# Mutating a nanobody against an RNase H type-1 domain-containing protein

The target, an RNase H type-1 domain-containing protein from unclassified Elusimicrobiota (possibly just one domain of it): MKELVLYADGASRGNPGNAGIGVIVYDKTGKVVKTVSKYIGKTTNNVAEYNAFLTAFEEAEKLGAEKIKIFIDSELVFKQYLGEYKINNEALKVLLKKIRERVKVFSNVEVQHILRENNKEADKLANIALNIFEMGGG

The starting binder, a nanobody (VHH) of 116 residues: QLQLVESGGGLVQAGGSLRLSCTASGSMDDAGWFRQGPGKEREFVAVIDGSGGYAYYVDSVKGRFTISRDNAKNTLYLQMNSLKSEDTAVYYCAAMDDGKERKVYWGKGTRVTVSS

Modelled complex:
Amino acid sequence: MKELVLYADGASRGNPGNAGIGVIVYDKTGKVVKTVSKYIGKTTNNVAEYNAFLTAFEEAEKLGAEKIKIFIDSELVFKQYLGEYKINNEALKVLLKKIRERVKVFSNVEVQHILRENNKEADKLANIALNIFEMGGG
Amino acid sequence: QLQLVESGGGLVQAGGSLRLSCTASGSMDDAGWFRQGPGKEREFVAVIDGSGGYAYYVDSVKGRFTISRDNAKNTLYLQMNSLKSEDTAVYYCAAMDDGKERKVYWGKGTRVTVSS
Repeated sequence: MKELVLYADGASRGNPGNAGIGVIVYDKTGKVVKTVSKYIGKTTNNVAEYNAFLTAFEEAEKLGAEKIKIFIDSELVFKQYLGEYKINNEALKVLLKKIRERVKVFSNVEVQHILRENNKEADKLANIALNIFEMGGG
Repeated sequence: QLQLVESGGGLVQAGGSLRLSCTASGSMDDAGWFRQGPGKEREFVAVIDGSGGYAYYVDSVKGRFTISRDNAKNTLYLQMNSLKSEDTAVYYCAAMDDGKERKVYWGKGTRVTVSS
């Protein structure tokens, strides 16, 4: 799959709280080729958002993509990725470093910030992960 | 309080099929199936979101099991094909209500036995 479009979202129930991530991957025709729904433990919302963003890169690499477009709804993550916001949090620095290493494997990477209401599919996947944890852990 | 009643369990030969149903006393949000085999902990099998747009499965059942729902009937289904002896378990329906508290409710379970 040469070109992919990805949506990523992190969710937490509390800040910090139980957190999940969702990633949905489309090919260039708009067909869904992969979904990720994963519980990631207790953490902050920003760490969850960064983990979802990193996971999008990792999934695109596993699928052999050369060109990717990733949509995220976290302004903080987007601005820090662009280098427009400083990062003082060590956990977020580590995650961004991992993302920067993954960027290097692609011939083209585009990241766009979108409104939360336009990221509903990734949000649902993140919440499914949290619901599975609560059902199974209950 | 949401009440959930499973049906469709039974004895089936390996390679066979069963369809489980779970009828709820009211509307469900996210809902799923869990199972508990002999001497094992309860494990996740499949979940489907409230709209029916997303389904997610444990790896061991992918391609063999299909979760679906009929919201007009407040009913959740699990179609189980190509059954294996390791699928032998009590199968439990679980669902979140669609209220503000989002509580999780469980059925009593239905037994599936897969003979070789």

The site centers on a helical stretch of the target from E121 to G136, with strand residues such as R13, T35 and S37 alongside. In the starting complex, binder D49 and Y54 meet target E121 and K124 at one end. Binder F44, V47 and Y56 cover target I132, while binder F34, M96, V104 and W106 gather around target M135.

Numbering runs sequentially along each chain and follows no antibody scheme. Every structure and outcome here is computed, and none is confirmed by experiment. All mutations are in the binder, and each mutant is built on, and compared with, the best design so far.

## 1. M96W/R102E

Binder M96 rests against target N131 and M135, and binder R102 lies near the similarly charged target R13. Does the M96W/R102E mutant bind more tightly than the starting design?

No; predicted binding is weaker, and both mutations are dropped. The mutant cannot be placed reliably on the target. Tryptophan may be too bulky, or glutamate may be repelled by nearby target E134, but the two effects cannot be separated.

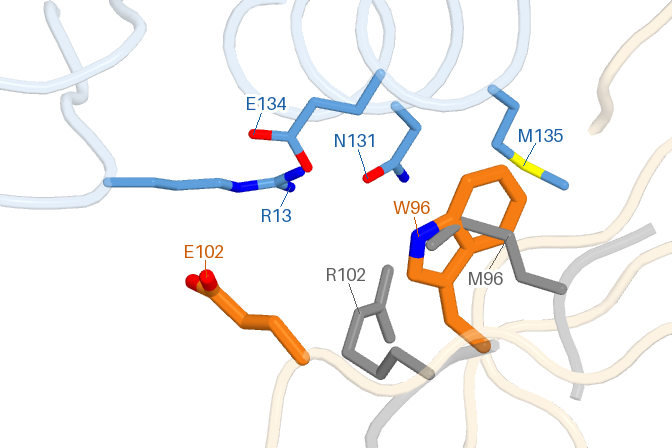
M96W/R102E is shown with old side chains in gray, new ones in orange, and target R13, N131, E134 and M135 in blue. In every panel, a dashed line is a polar contact in that particular model; only those that persist from model to model count as bonds in the text.

## 2. A94R

Binder A94 only grazes target M135. Should A94R be avoided?

Yes, computed binding drops, so alanine stays. The model settles on no clear binding arrangement. A long, charged side chain probably fits poorly among the nonpolar groups around M135, where it would have to shed water.

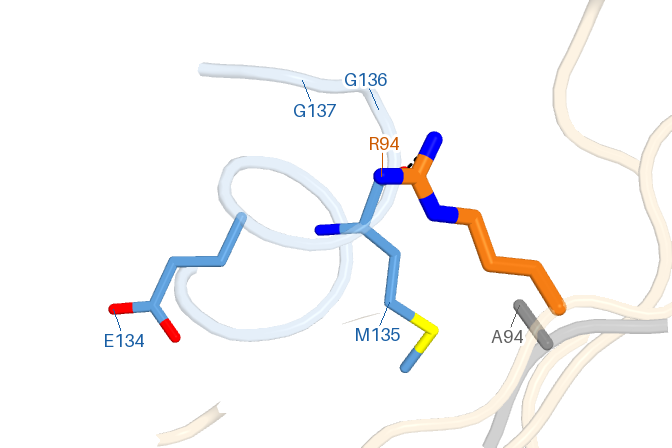
A94R is shown with target E134, M135, G136 and G137.

## 3. G50K/V104I

Binder G50 has no consistent contact with the target, while binder V104 leans on target M135. Does G50K/V104I make a better binder?

Yes, predicted binding goes up, and this becomes the best design so far. K50 finds no lasting partner, but I104 reaches target E134 as well as M135. Elsewhere, binder Y56 gains a hydrogen bond to the backbone of target S37, and binder R102 gains a hydrogen bond to target N131 and a salt bridge to E134. Isoleucine's extra carbon may improve the fit, though neither mutation can be credited alone.

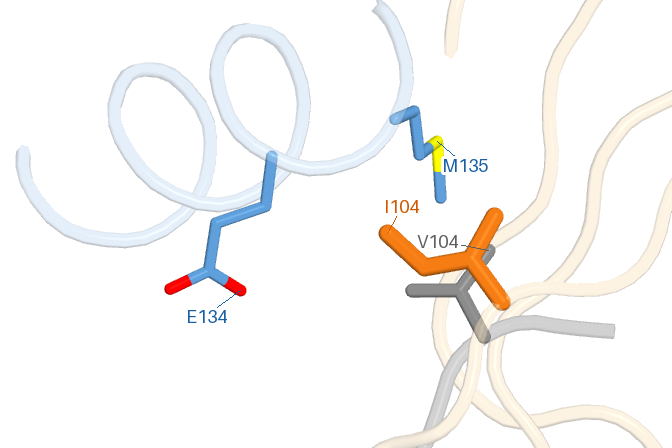
V104I is shown with target E134 and M135.

## 4. D49F

Binder D49, which forms a salt bridge with target K124 in the starting design, now simply lies against it. Does the D49F mutant bind more tightly than the best design so far?

No; modelled binding is far weaker, and D49 is kept. No dependable complex emerges. A small acidic residue plausibly suits the lysine, whereas phenylalanine adds bulk and removes the complementary charge.

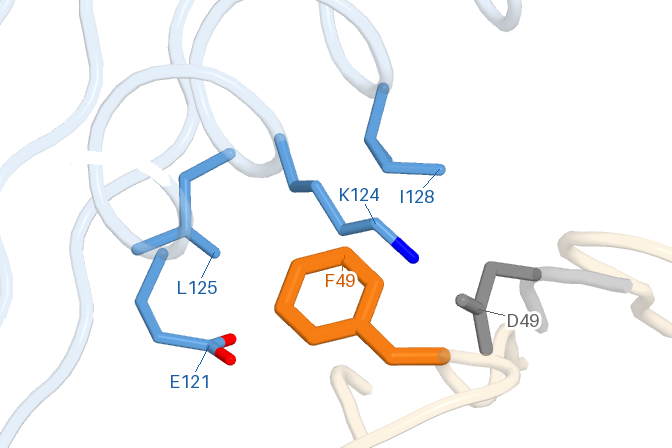
D49F is shown with target E121, K124, L125 and I128.

## 5. R102N

Binder R102 sits near the positive charge of target R13, hydrogen-bonds to target N131 and pairs with target E134. Should R102N be avoided?

Yes, binding is predicted to drop, so arginine remains. N102 keeps no regular contact with the target. Shorter and uncharged, it seems to give up more at N131 and E134 than it gains by easing repulsion from R13.

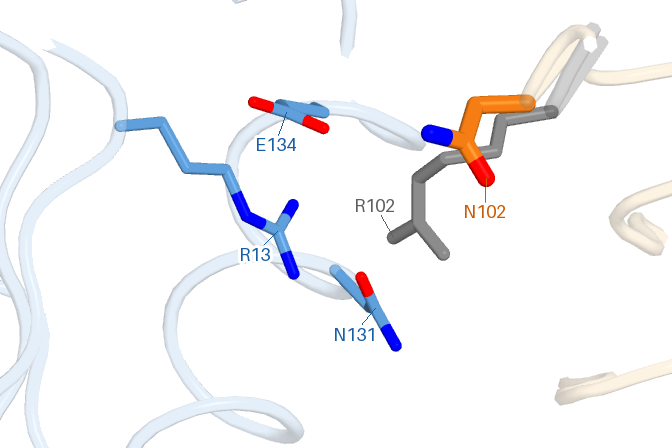
R102N is shown with target R13, N131 and E134.

## 6. Y54S/R102F

Binder Y54 lies against target E121 and K124 and hydrogen-bonds to E121. Binder R102 engages target N131 and E134, close to R13. Does Y54S/R102F improve binding?

No, the mutant is expected to bind far worse and is discarded. Its position on the target is uncertain. Serine lacks tyrosine's reach and surface, and phenylalanine cannot make arginine's polar bonds, so either loss or both could be responsible.

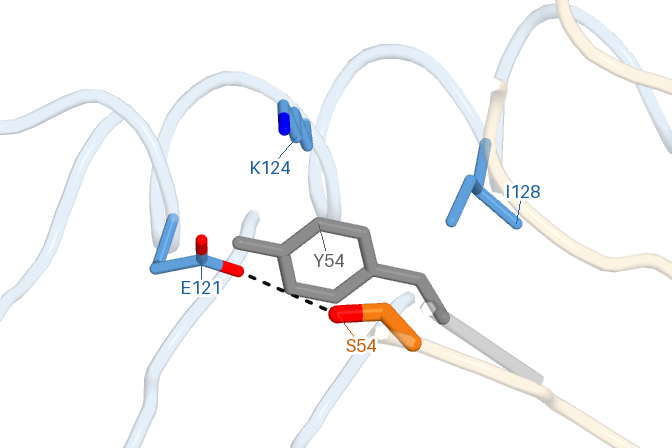
Y54S is shown with target E121, K124 and I128.

## 7. A31Q

Binder A31 makes only glancing contact with target M135. Does the A31Q mutant hold the target more tightly?

No; computed binding is weaker, and A31 stays. Glutamine still just brushes M135, while binder Y56 gains contact with target I132. These contacts do not explain the loss.

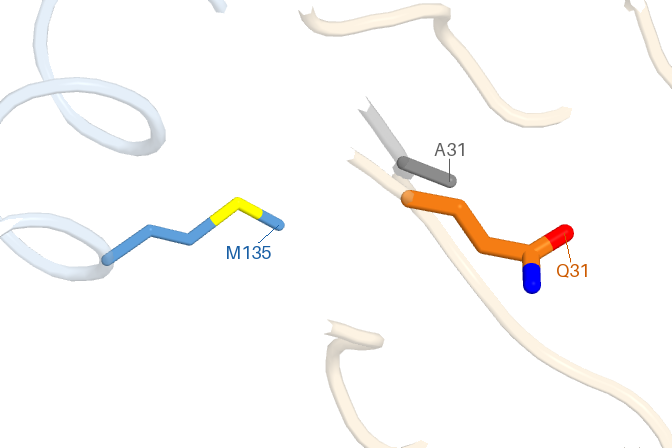
A31Q is shown with target M135.

## 8. Y56L/A94M

Binder Y56 lies along target V36 and S37 and hydrogen-bonds to the S37 backbone. Binder A94 lightly touches target M135. Should Y56L/A94M be avoided?

Yes, predicted binding drops, and neither mutation is kept. The modelled complex is too uncertain to interpret. Leucine cannot supply tyrosine's side-chain hydrogen bond, and methionine may crowd position 94, as arginine may in mutant 2. Their separate contributions are unknown.

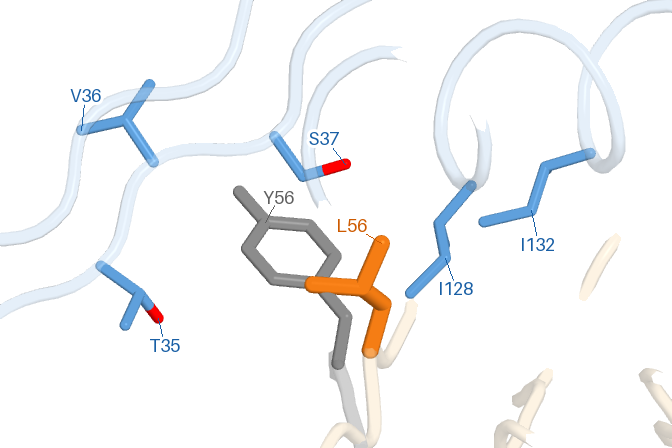
Y56L is shown with target T35, V36, S37, I128 and I132.

## 9. I104W

Binder I104 sits against target E134 and M135. Does I104W make the nanobody bind better?

No, it is predicted to bind far worse, so isoleucine remains. No convincing placement is found. The space beside these target residues probably accommodates a compact, branched side chain more easily than a broad, rigid indole ring.

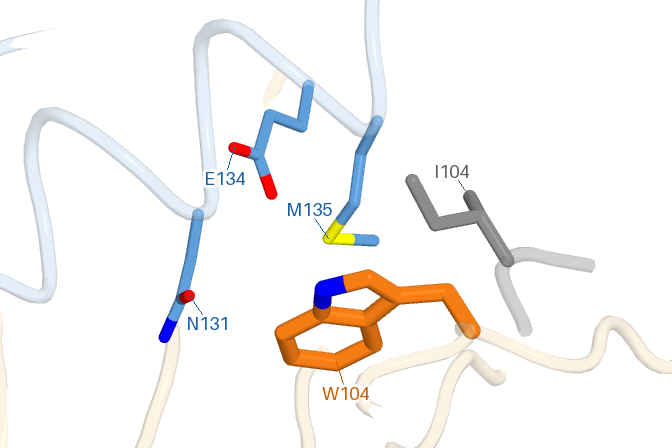
I104W is shown with target N131, E134 and M135.

## 10. Y54V

Binder Y54 contacts target E121 and K124, with a hydrogen bond to the glutamate. Does the Y54V mutant bind more tightly than the best design so far?

No; modelled binding is weaker, and tyrosine is retained. V54 touches target K124, L125 and I128 but loses E121, and binder M96 loses its contact with target M135. Valine's nonpolar contacts apparently do not make up for the aromatic ring and its hydroxyl.

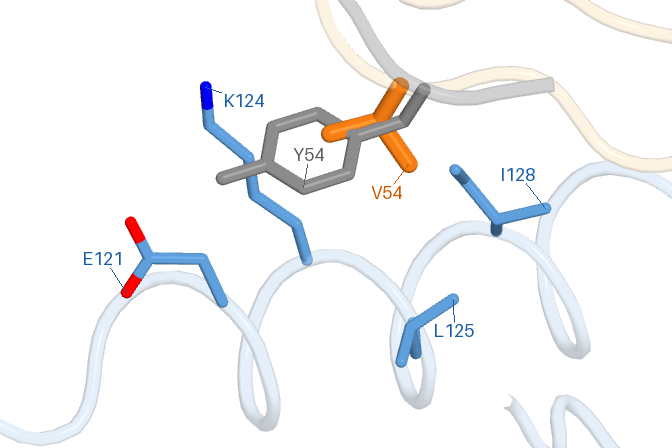
Y54V is shown with target E121, K124, L125 and I128.

## 11. D29G/I104V

Binder D29 has no stable partner on the target, while binder I104 meets target E134 and M135. Should D29G/I104V be avoided?

Yes, binding is expected to drop, and the pair is set aside. The mutant has no well-defined bound position. The result fits a preference for isoleucine over the original valine, but glycine at 29 could also loosen its loop.

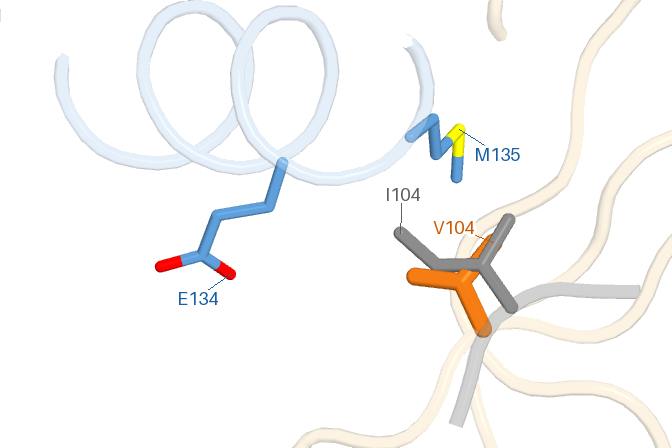
I104V is shown with target E134 and M135.

## 12. M96V

Binder M96 touches target N131 and M135. Does M96V help binding?

Yes, computed binding goes up, and M96V joins G50K/V104I in the best design so far. V96 keeps N131 but gives up M135, against which binder A94 now settles. Binder Y56 gains contact with target I128 while losing its hydrogen bond to target S37, and binder R102 loses its salt bridge to target E134. The smaller side chain may let the nanobody sit more snugly on the helix, with nonpolar packing outweighing the lost polar bonds.

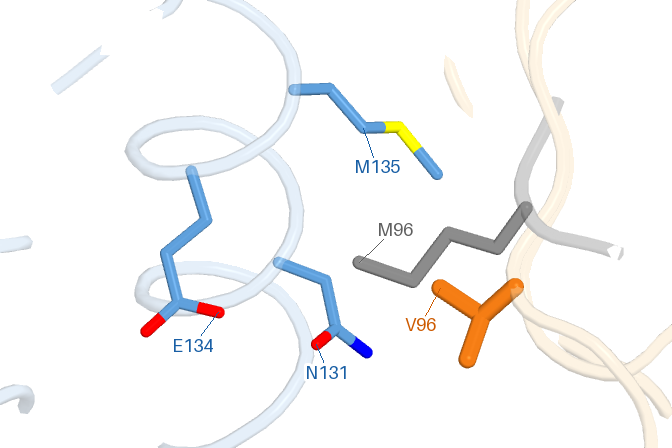
M96V is shown with target N131, E134 and M135.

## 13. S51D/G99V

Binder S51 just reaches target K124, and binder G99 makes no sustained contact. Does the S51D/G99V mutant bind more tightly?

No; predicted binding is far weaker, and the mutant is rejected. D51 forms a salt bridge with K124, V99 finds no regular partner, and binder Y56 loses contact with target L125. The new charge, close to binder D49, may disturb the local fit, although this mutant does not isolate it. A new salt bridge is no guarantee of a better design.

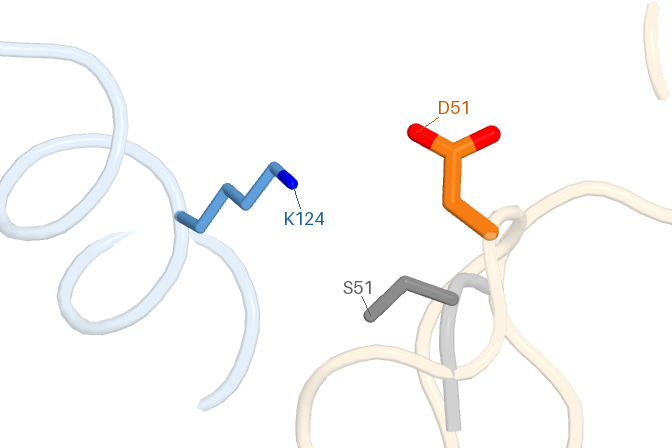
S51D is shown with target K124.

## 14. V47Y

Binder V47 rests on target I132. Should V47Y be avoided?

Yes, modelled binding drops, so valine stays. Y47 spreads across target I128, I132 and M135, but binder D49 loses contact with target K124 and I128, and binder Y54 loses its hydrogen bond to target E121. The larger ring seems to act as a wedge, gaining contact locally while loosening the E121 end of the site.

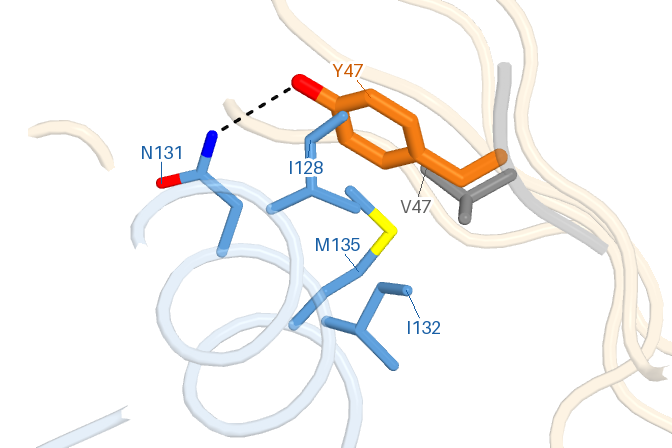
V47Y is shown with target I128, N131, I132 and M135.

## 15. Y54N/R102G

Binder Y54 now nestles among target I24, T35, E121, K124, L125 and I128, still hydrogen-bonded to E121. Binder R102 only skims target N131. Does Y54N/R102G make a better binder?

No, it is computed to bind far worse, and neither mutation is carried forward. No reliable arrangement with the target appears. Losing the well-embedded tyrosine is a plausible cause, in line with Y54V, though glycine at 102 may contribute by making its loop more flexible.

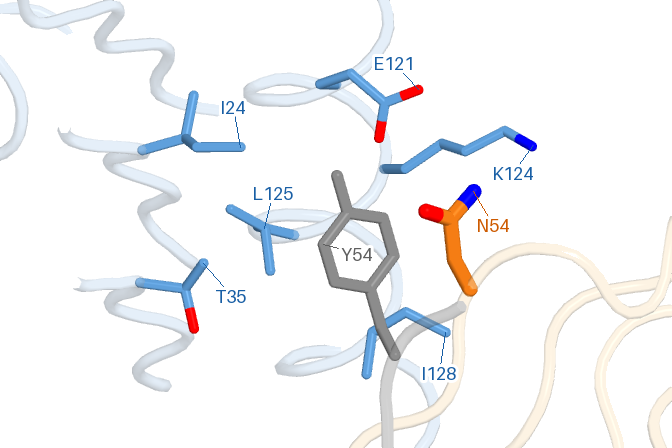
Y54N is shown with target I24, T35, E121, K124, L125 and I128.

## 16. K103R

Binder K103 has no persistent contact with the target. Does the K103R mutant bind more tightly than the best design so far?

No, predicted binding is essentially unchanged, and lysine stays. Arginine does not engage the target either. Exchanging one positive side chain for another outside the interface presumably alters little.

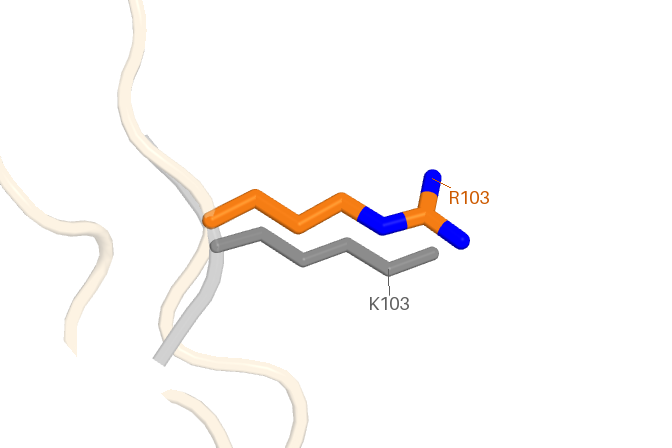
K103R is shown with no target residue near enough to draw.

## 17. G53T/G99V

Neither G53 nor G99 of the binder touches the target consistently. Should G53T/G99V be avoided?

No, it greatly boosts predicted binding, and both mutations are kept. Neither T53 nor V99 makes a lasting contact, so contacts do not explain the gain. Replacing flexible glycines may steady the loops in a shape suited to the target. G99V also appears in mutant 13, which fares far worse from the same parent, so the accompanying mutation matters. Neither substitution is tested alone.

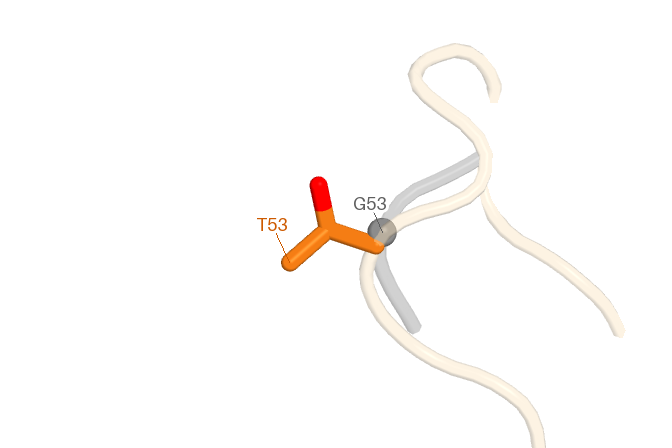
G53T is shown with no target residue near enough to draw.

## The best design and what the target wants

The best design overall carries G50K/G53T/M96V/G99V/V104I. It is predicted to bind far better than the starting nanobody, and its interface is modelled with confidence.

Its sequence: QLQLVESGGGLVQAGGSLRLSCTASGSMDDAGWFRQGPGKEREFVAVIDKSGTYAYYVDSVKGRFTISRDNAKNTLYLQMNSLKSEDTAVYYCAAVDDVKERKIYWGKGTRVTVSS

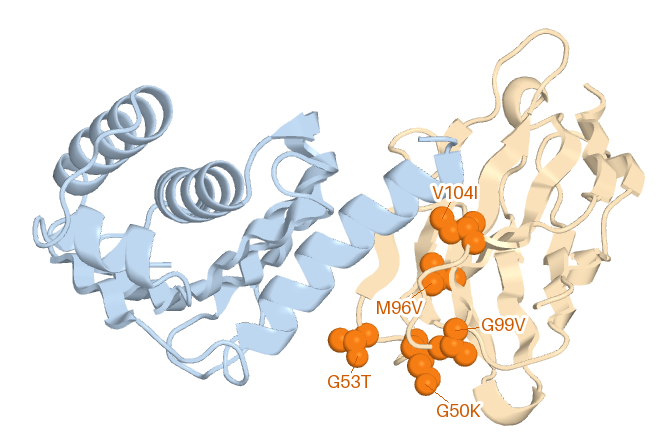
The whole final complex shows the target in pale blue and the binder in pale orange, with side chains that differ from the start as orange spheres.

The predictions favor a closely fitting nonpolar surface around target I132 and M135. Binder F44 and V47 cover I132, while binder F34, A94, I104 and W106 surround M135. Beside them, binder V96 touches target N131 and binder D30 hydrogen-bonds to it. Modest size is preferred where tested: valine at 47 and 96, alanine at 31 and 94, and probably isoleucine at 104. D30, F34, F44 and W106 are never varied, so their roles rest on modelled contacts alone.

Toward the other end, the predictions favor tyrosine at binder position 54, where it spans helix and strand residues and hydrogen-bonds to target E121, and aspartate at 49 beside target K124. Binder Y56 likewise combines packing, against target S37, L125 and I128, with a hydrogen bond to target T35. Arginine does better than asparagine at 102, although its salt bridge is absent from the final complex. Threonine at 53 and valine at 99 are favored as a pair, perhaps through loop shape.

The predictions argue against bulky replacements at binder positions 47, 49, 94 and 104, against shrinking Y54, and against gaining a local contact at the expense of the fit elsewhere.